Side-chain changes in a nanobody designed against a PepSY domain-containing protein

The target, a PepSY domain-containing protein from Pseudomonadota, has the sequence: MTHLKPVTLLLSMIAMAGAATAQASDRCDVPEDQWQPQQALEQQLTDQGWTIKNIKVDSGCYEAYAIDADGKRREVYFDPQSLEPVSEDED

The starting design, a nanobody (VHH) of 122 residues, has the sequence: QVQLQESGGGLVQAGGSLRLSCAASGTTSNIFASGWYRQAPGKERELVASIFTTGFIRYADSVKGRFTISRDNAKNTVYLQMNSLKPEDTAVYYCAVAKRRKRSTSGRYDYWGQGTQVTVSS

This is the structural model for those sequences.
């Protein structure tokens, strides 16, 4: 015998204390667990006859300093997942 | 805006060769990458080859060693030399170009040609 079951509709005010996810202004936007190893980039460049001087990480990309197959100095950003060149801003 | 005109497709026997051309016109000064894609009936479109203003070149594994991409900057024309053709190379071949952008848009192409048919008979 239960007569007193008031249905209390609890209005759940979901407080959206969301951390605002600021989008990086980096040139490449690839999560680090999706990066190809730097050695994979090195292999692709040397297979095409490039001589690598240095590779560093900058703006979320690999940045290669190299001499291409024609002997021209190159400074090129590469997407760390696709390993394709990333365009630069127009001059 | 860029306009692309493909040529060089046709019918060829297996083991033969074709050379595709893609002439670009319009505002071509901001092109960063040019490429060839192909689509066979009932299959998804796939990259065949791409060439970048940086001198970097990419090939699909299935065409590596048989196809050569090149660019003539004076003519604003990209070529695909296709040697040792196989029946599985039968497809519509599309030329595409990508413009410069501030952020990576790997694999994204902004302008496309109408396509040229390549048919390789056995």
């Amino acid at each position: 015998m239960t007569h007193l079951k008031p249905v209390t509709l609890l209005l759940s005010m979901i407080a959206m204390a969301g951390a605002a996810t600021a989008q990086a202004s980096d040139r490449c936007d690839v999560p680090e667990d999706q990066w190809q190893p730097q050695q994979a980039l090195e292999q692709q460049l040397t297979d095409q006859g490039w001589t690598i001087k240095n590779i560093k990480v900058d703006s979320g990309c690999y940045e290669a300093y190299a001499i291409d197959a024609d002997g021209k100095r190159r400074e090129v950003y590469f997407d760390p997942q696709s390993l394709e060149p990333v365009s630069e801003d127009e001059d | 805006q860029v306009q692309l005109q493909e040529s060089g497709g046709g019918l060829v026997q297996a083991g033969g060769s074709l050379r595709l051309s893609c002439a670009a016109s319009g505002t071509t000064s901001n092109i960063f990458a040019s490429g060839w894609y192909r689509q066979a009936p009932g299959k998804e479109r796939e990259l065949v080859a791409s060439i970048f203003t940086t001198g970097f070149i990419r090939y699909a594994d299935s065409v590596k060693g048989r196809f050569t991409i090149s660019r003539d900057n004076a003519k604003n024309t990209v070529y695909l030399q296709m040697n040792s053709l196989k029946p599985e190379d039968t497809a519509v071949y599309y030329c595409a170009v990508a413009k410069r952008r501030k952020r990576s848009t790997s694999g994204r192409y902004d302008y496309w040609g109408q396509g040229t048919q390549v048919t390789v008979s056995s």

Residues are numbered sequentially along each chain. The site centres on the target's E84 to S87, a loop segment met by all three CDRs. CDR2 also reaches a target helix carrying Q44, L45 and Q48 and the strand residues R74, V76 and F78, while CDR3 extends to target R27 to D29, D79, S82 and D89. All structures and outcomes here are computed, not measured, and shifts in binding reflect how a structure prediction model rates each variant's interface. Each candidate is compared with the parent sequence, the best design up to that point.

The first candidate, F52->L in CDR2, is predicted to diminish binding greatly. The binder's F52 lies against target E84 and P85, and with leucine there is no reliable model of the complex. Aromatic rings stack well on proline, and a branched aliphatic group probably cannot reproduce that flat contact.

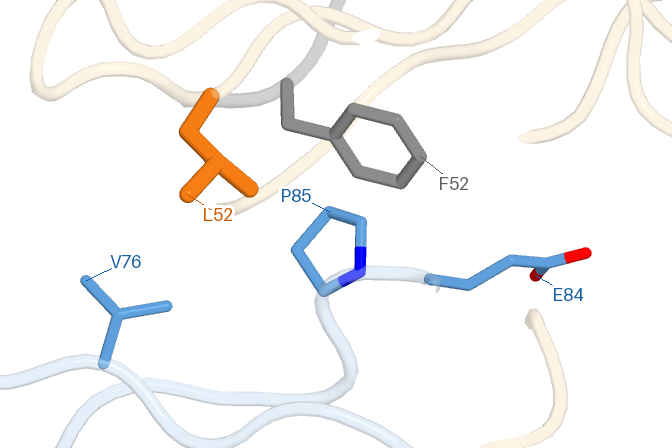
F52->L beside target V76, E84 and P85, with the old side chain in gray, the new one in orange and target residues in blue. These views use one predicted model apiece and draw its polar contacts as dashes; the discussion ignores those that don't recur across predictions.

Making T53->H and T54->W together in CDR2 is predicted to be severely damaging. In the parent, T53 only grazes target R74, while T54 hydrogen bonds to R74 through its backbone and rests on target V76. The candidate finds no dependable binding position. Two large rings may crowd this region, although neither can be blamed individually.

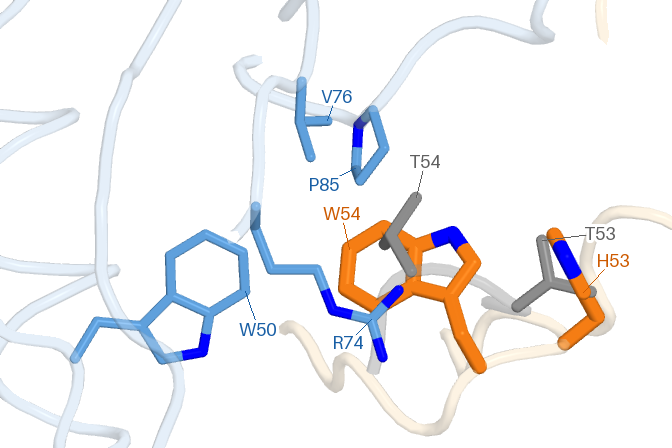
T53->H and T54->W with target W50, R74, V76 and P85.

With T54->D alone, the modelled interaction gets much weaker. The hydrogen bond and packing of threonine give way to glancing contacts with target R74, V76 and P85. Although an arginine is nearby, no salt bridge forms, and the valine and proline are likely poor surroundings for a carboxylate that prefers water.

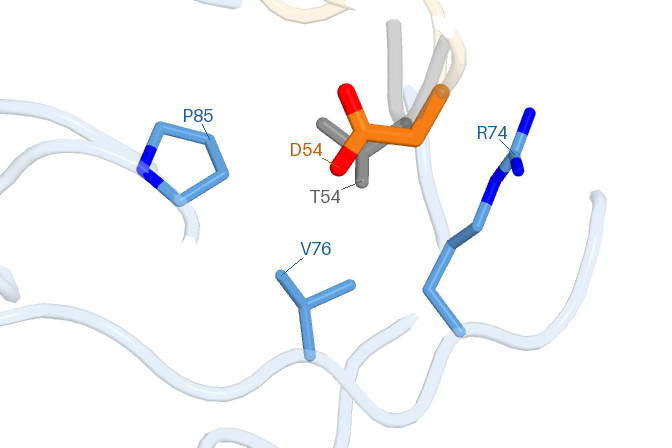
T54->D with target R74, V76 and P85.

In CDR3, S106->I is predicted to be neutral. Serine hydrogen bonds to target S82 and E84, whereas isoleucine packs against both and against target D79. The binder's T53 also gains a backbone hydrogen bond to target R74. The hydroxyl thus seems replaceable by nonpolar contact, but the parent sequence is kept.

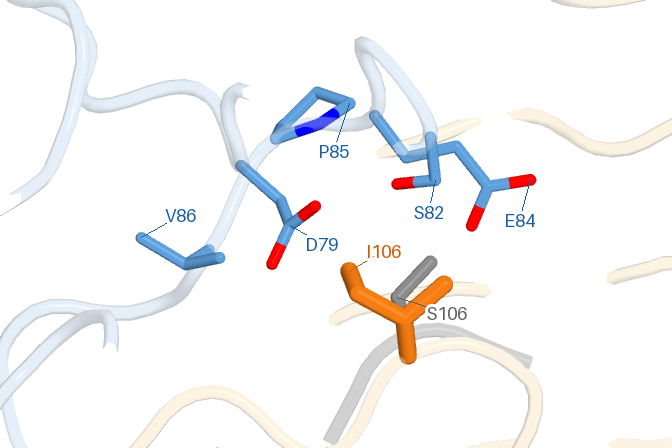
S106->I with target D79, S82, E84, P85 and V86.

The CDR2 change G55->D is predicted to be harmful. Glycine merely brushes target Q48, W50 and R74, and aspartate adds a salt bridge to R74, so the contacts do not explain the loss. The loop may need the backbone freedom of glycine or the room it leaves.

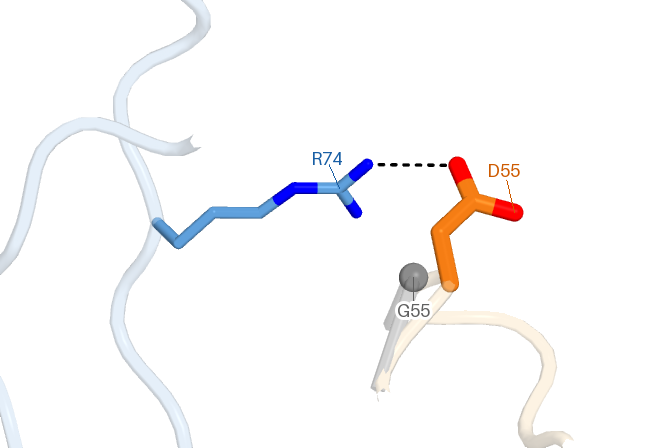
G55->D with target R74.

S106->P is predicted to boost binding, and this candidate becomes the parent sequence. Proline gives up the hydrogen bonds of serine and sits against target D79 and S82. Elsewhere, the binder's K102 gains contact with target D91 and its R58 stops packing on target E84. Since isoleucine also packs here without benefit, the advantage plausibly comes from proline's compact ring or its restraint of the CDR3 backbone.

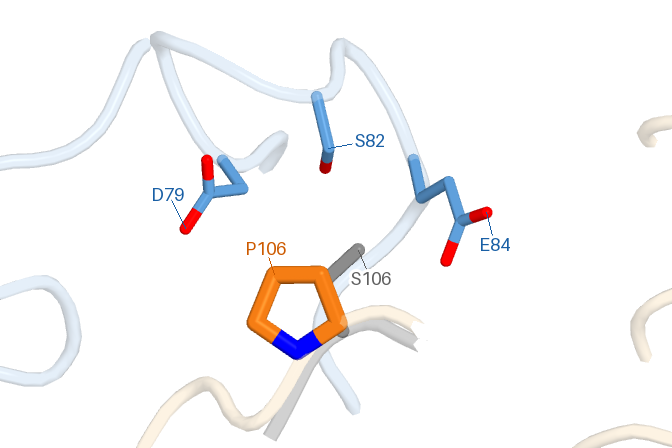
S106->P with target D79, S82 and E84.

Further along CDR3, K102->R is predicted to be tolerated, without a gain. Lysine lies against target E90 and D91 in this parent. Arginine instead hydrogen bonds to the target backbone at A24, S25 and D26 and touches S25 and D89, but it also approaches the like charge of target R27. These effects may cancel, or the position may matter little, and lysine stays.

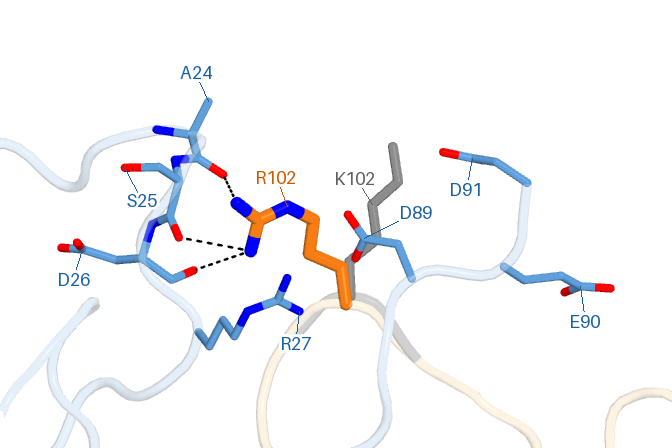
K102->R with target A24 to R27 and D89 to D91.

The modelled interaction is essentially unchanged by R103->W, also in CDR3. Arginine's hydrogen bonds to the backbone of target A24 and D26 are exchanged for tryptophan packing on D26 and R27, and the binder's K102 loses contact with target D91. That such different side chains fare alike suggests a loosely specified edge of the interface. The change is not retained.

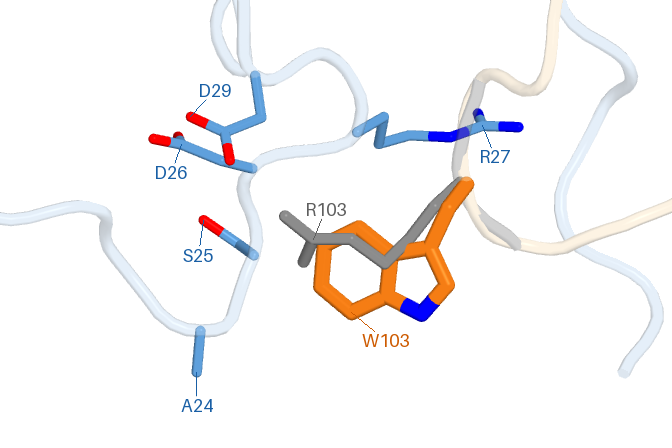
R103->W with target A24 to R27 and D29.

T54->V in CDR2 is predicted to be beneficial and is carried forward. In the current parent, threonine's only steady contact is with target V76. Valine keeps it, adds packing on target P85 and restores the backbone hydrogen bond to target R74. The change swaps a hydroxyl for a methyl group while preserving shape. Taken with the aspartate and tryptophan candidates, it points to a small, nonpolar recess.

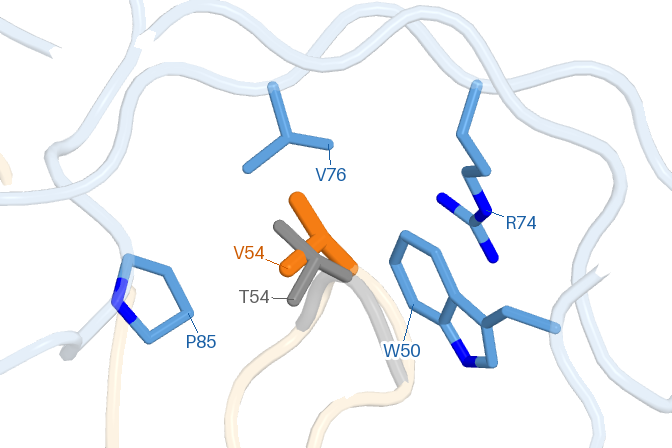
T54->V with target W50, R74, V76 and P85.

With F52->V, the modelled interaction becomes far weaker. The packing of the binder's ring on target E84 and P85 is removed, and the complex can no longer be modelled with confidence. Valine, like leucine, is hydrophobic, so hydrophobicity alone appears insufficient at this position.

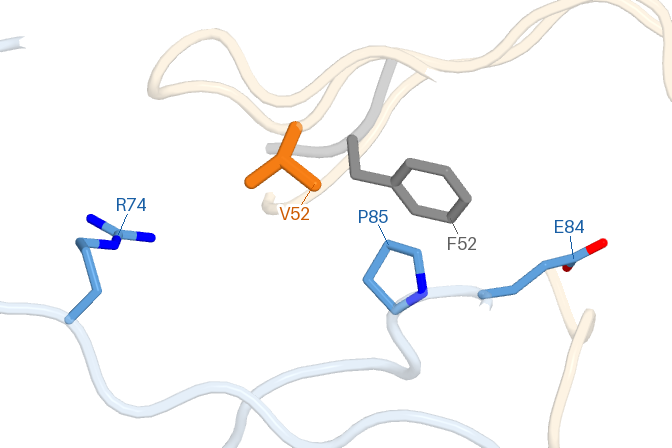
F52->V with target R74, E84 and P85.

The CDR2 change I57->T is predicted to be harmless, though no improvement, and isoleucine remains. Both residues hydrogen bond to target Q48 through their backbone, which requires no particular side chain. The binder's V54 loses its bond to target R74, and its R58 loses those to target Q44 and L83, at no evident cost.

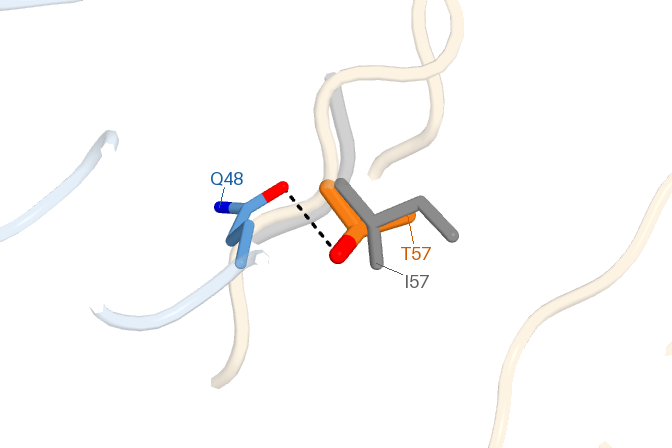
I57->T with target Q48.

R101->N in CDR3 is predicted to have a neutral effect and is not adopted. The binder's backbone hydrogen bonds to target S87 with either residue. The positive charge therefore seems unnecessary here, even though the target is acidic.

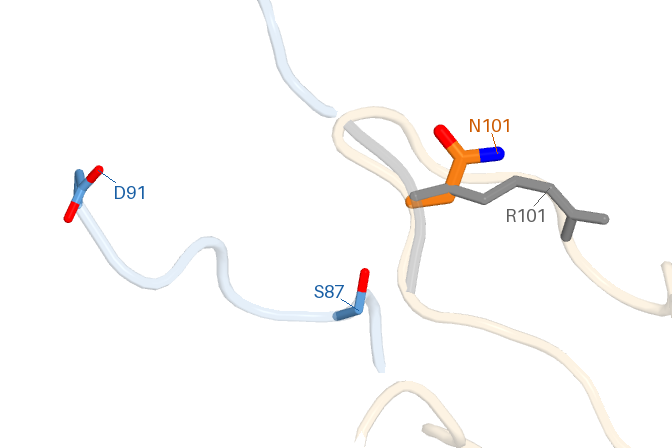
R101->N with target S87 and D91.

Combining F52->Y in CDR2 with R103->D in CDR3 is predicted to be deleterious. Tyrosine keeps the packing on target P85 and hydrogen bonds to target E84 instead of packing on it. Aspartate makes no lasting contact, where arginine bonded to the backbone of target A24 and D26, and the binder's S104 loses its hydrogen bonds to target R27 and D79. A negative charge near the target's aspartates may dislodge CDR3, but a cost from the tyrosine cannot be excluded.

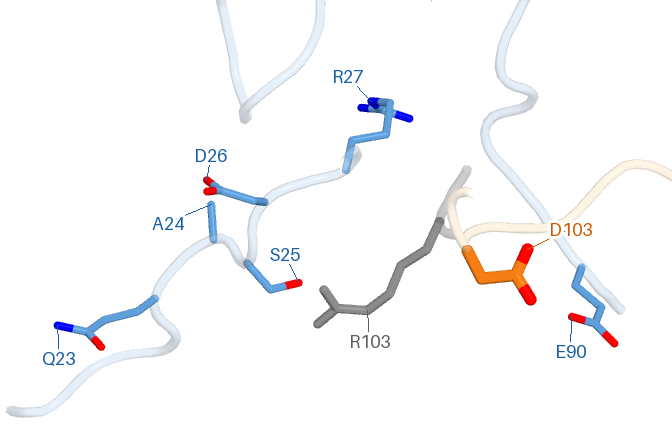
R103->D with target Q23 to R27 and E90.

The pair F32->Y in CDR1 and R58->S in CDR2 is predicted to be tolerated, leaving the parent sequence in place. Phenylalanine covers target P85, V86 and S87, and tyrosine only S87. Serine abandons arginine's salt bridge to target E84 and its hydrogen bonds to target Q44, S82 and L83. The binder's K102 gains a backbone bond to target R27, while its G107 loses one to E84. Unless the changes offset each other, arginine's extensive polar network contributes less than its appearance suggests.

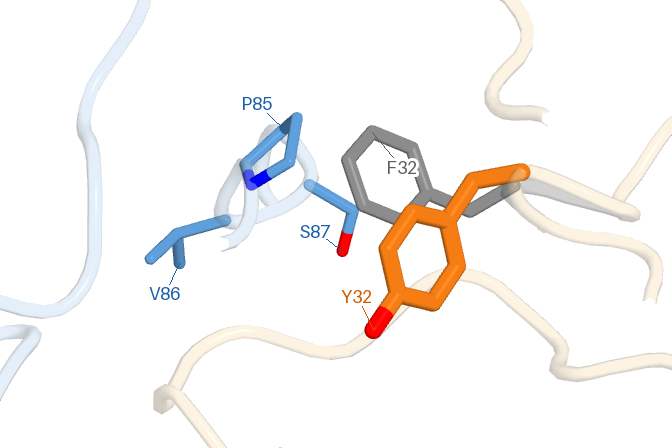
F32->Y with target P85, V86 and S87.

When F52->L in CDR2 is joined by K102->Y in CDR3, predicted binding falls steeply. The parent's F52 rests on target E84 and P85, its K102 scarcely reaches target R27, and the candidate yields no trustworthy arrangement of the two proteins. Leucine alone had the same effect in the starting design, so it is the likely cause, and tyrosine offers no rescue.

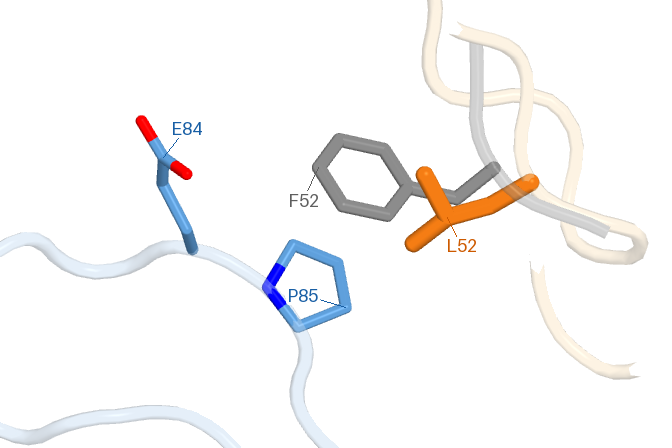
F52->L with target E84 and P85.

With I57->H and R58->M together in CDR2, the modelled interaction gets stronger, and both changes enter the parent sequence. Histidine preserves the backbone hydrogen bond to target Q48 and adds packing against that residue. Methionine replaces arginine's salt bridge and hydrogen bonds with simple packing on target E84. A ring against glutamine and a flexible nonpolar chain along glutamate may both fit well, but this candidate cannot apportion the credit.

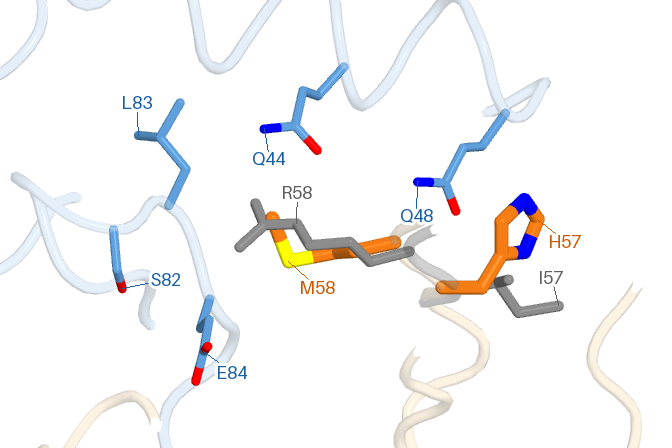
I57->H and R58->M with target Q44, Q48, S82, L83 and E84.

H57->T is predicted to diminish binding, so histidine is retained. Threonine keeps the backbone bond to target Q48 and adds another hydrogen bond, but the ring's packing is lost. The binder's V54 also loses its contacts with target R74 and V76, and its G107 the bond to target E84. Because threonine matched isoleucine earlier and falls short of histidine here, the ring probably accounts for some of the preceding gain.

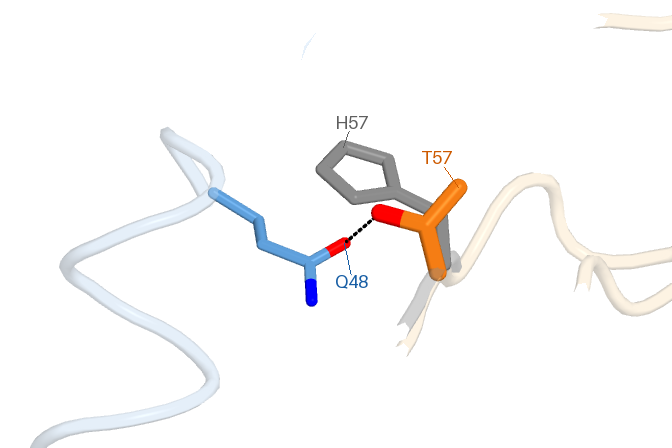
H57->T with target Q48.

F56->L in CDR2 is predicted to be neutral and is set aside. Phenylalanine lies among target Q44, L45, Q48, W50, F78 and P85, and leucine keeps these neighbours except Q44 and P85. This largely hydrophobic pocket seems not to demand an aromatic ring. The binder's V54 and G107 lose the same contacts as with H57->T, which suggests that those losses alone do not explain that result.

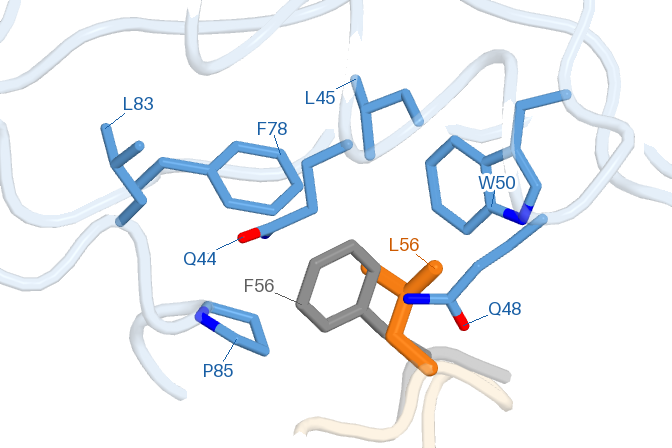
F56->L with target Q44, L45, Q48, W50, F78, L83 and P85.

Pairing F56->L with A98->R in CDR3 leaves predicted binding about level with the parent sequence, which is kept. Leucine packs as before, with the same losses at the binder's V54 and G107. Alanine has no persistent target contact, whereas arginine forms a salt bridge with target E84. As leucine alone is also neutral, the added charge pair appears to bring nothing, perhaps because water competes for both partners.

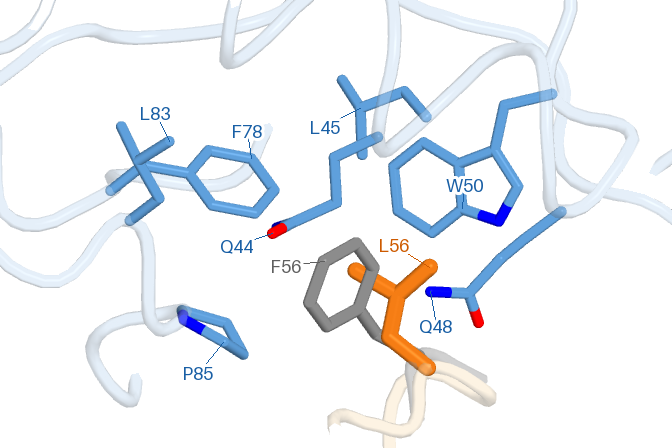
F56->L with target Q44, L45, Q48, W50, F78, L83 and P85.

The best design overall carries T54->V, I57->H, R58->M and S106->P. Its interface is modelled with confidence, and it is predicted to bind far more strongly than the starting design. Its sequence is: QVQLQESGGGLVQAGGSLRLSCAASGTTSNIFASGWYRQAPGKERELVASIFTVGFHMYADSVKGRFTISRDNAKNTVYLQMNSLKPEDTAVYYCAVAKRRKRSTPGRYDYWGQGTQVTVSS

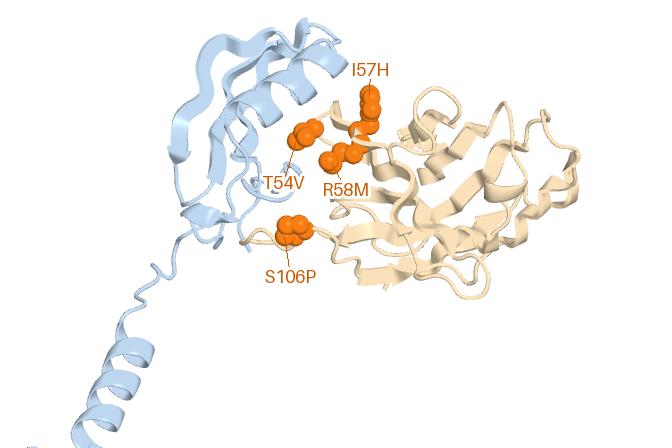
The final complex, with the target in pale blue, the binder in pale orange and side chains that differ from the start as orange spheres.

For this target, the predictions favor close, mostly nonpolar packing by CDR2 around the target's P85. Binder position 52 is best kept as phenylalanine over target E84 and P85, and position 54 suits a small nonpolar residue, valine, against target V76 and P85. Position 56 accepts phenylalanine or leucine in the pocket lined by target L45, W50 and F78. Glycine at 55, histidine at 57 against target Q48, and its companion methionine at 58 complete the favored loop. In CDR3, proline is preferred at 106, beside target D79 and S82. The binder's F32 and R100 pack on the target loop at S87, its R101 and G107 supply backbone hydrogen bonds, and its S104 bonds to target R27 and D79, although the need for these contacts is not tested in isolation. Positions 101 to 103 allow some variety.

The predictions disfavor leucine or valine at binder position 52, aspartate at 54 or 55, large rings at 53 and 54 together, and tyrosine at 52 combined with aspartate at 103. They also give little reason to pursue salt bridges, since neither of those introduced, to target R74 and E84, improves the modelled interaction.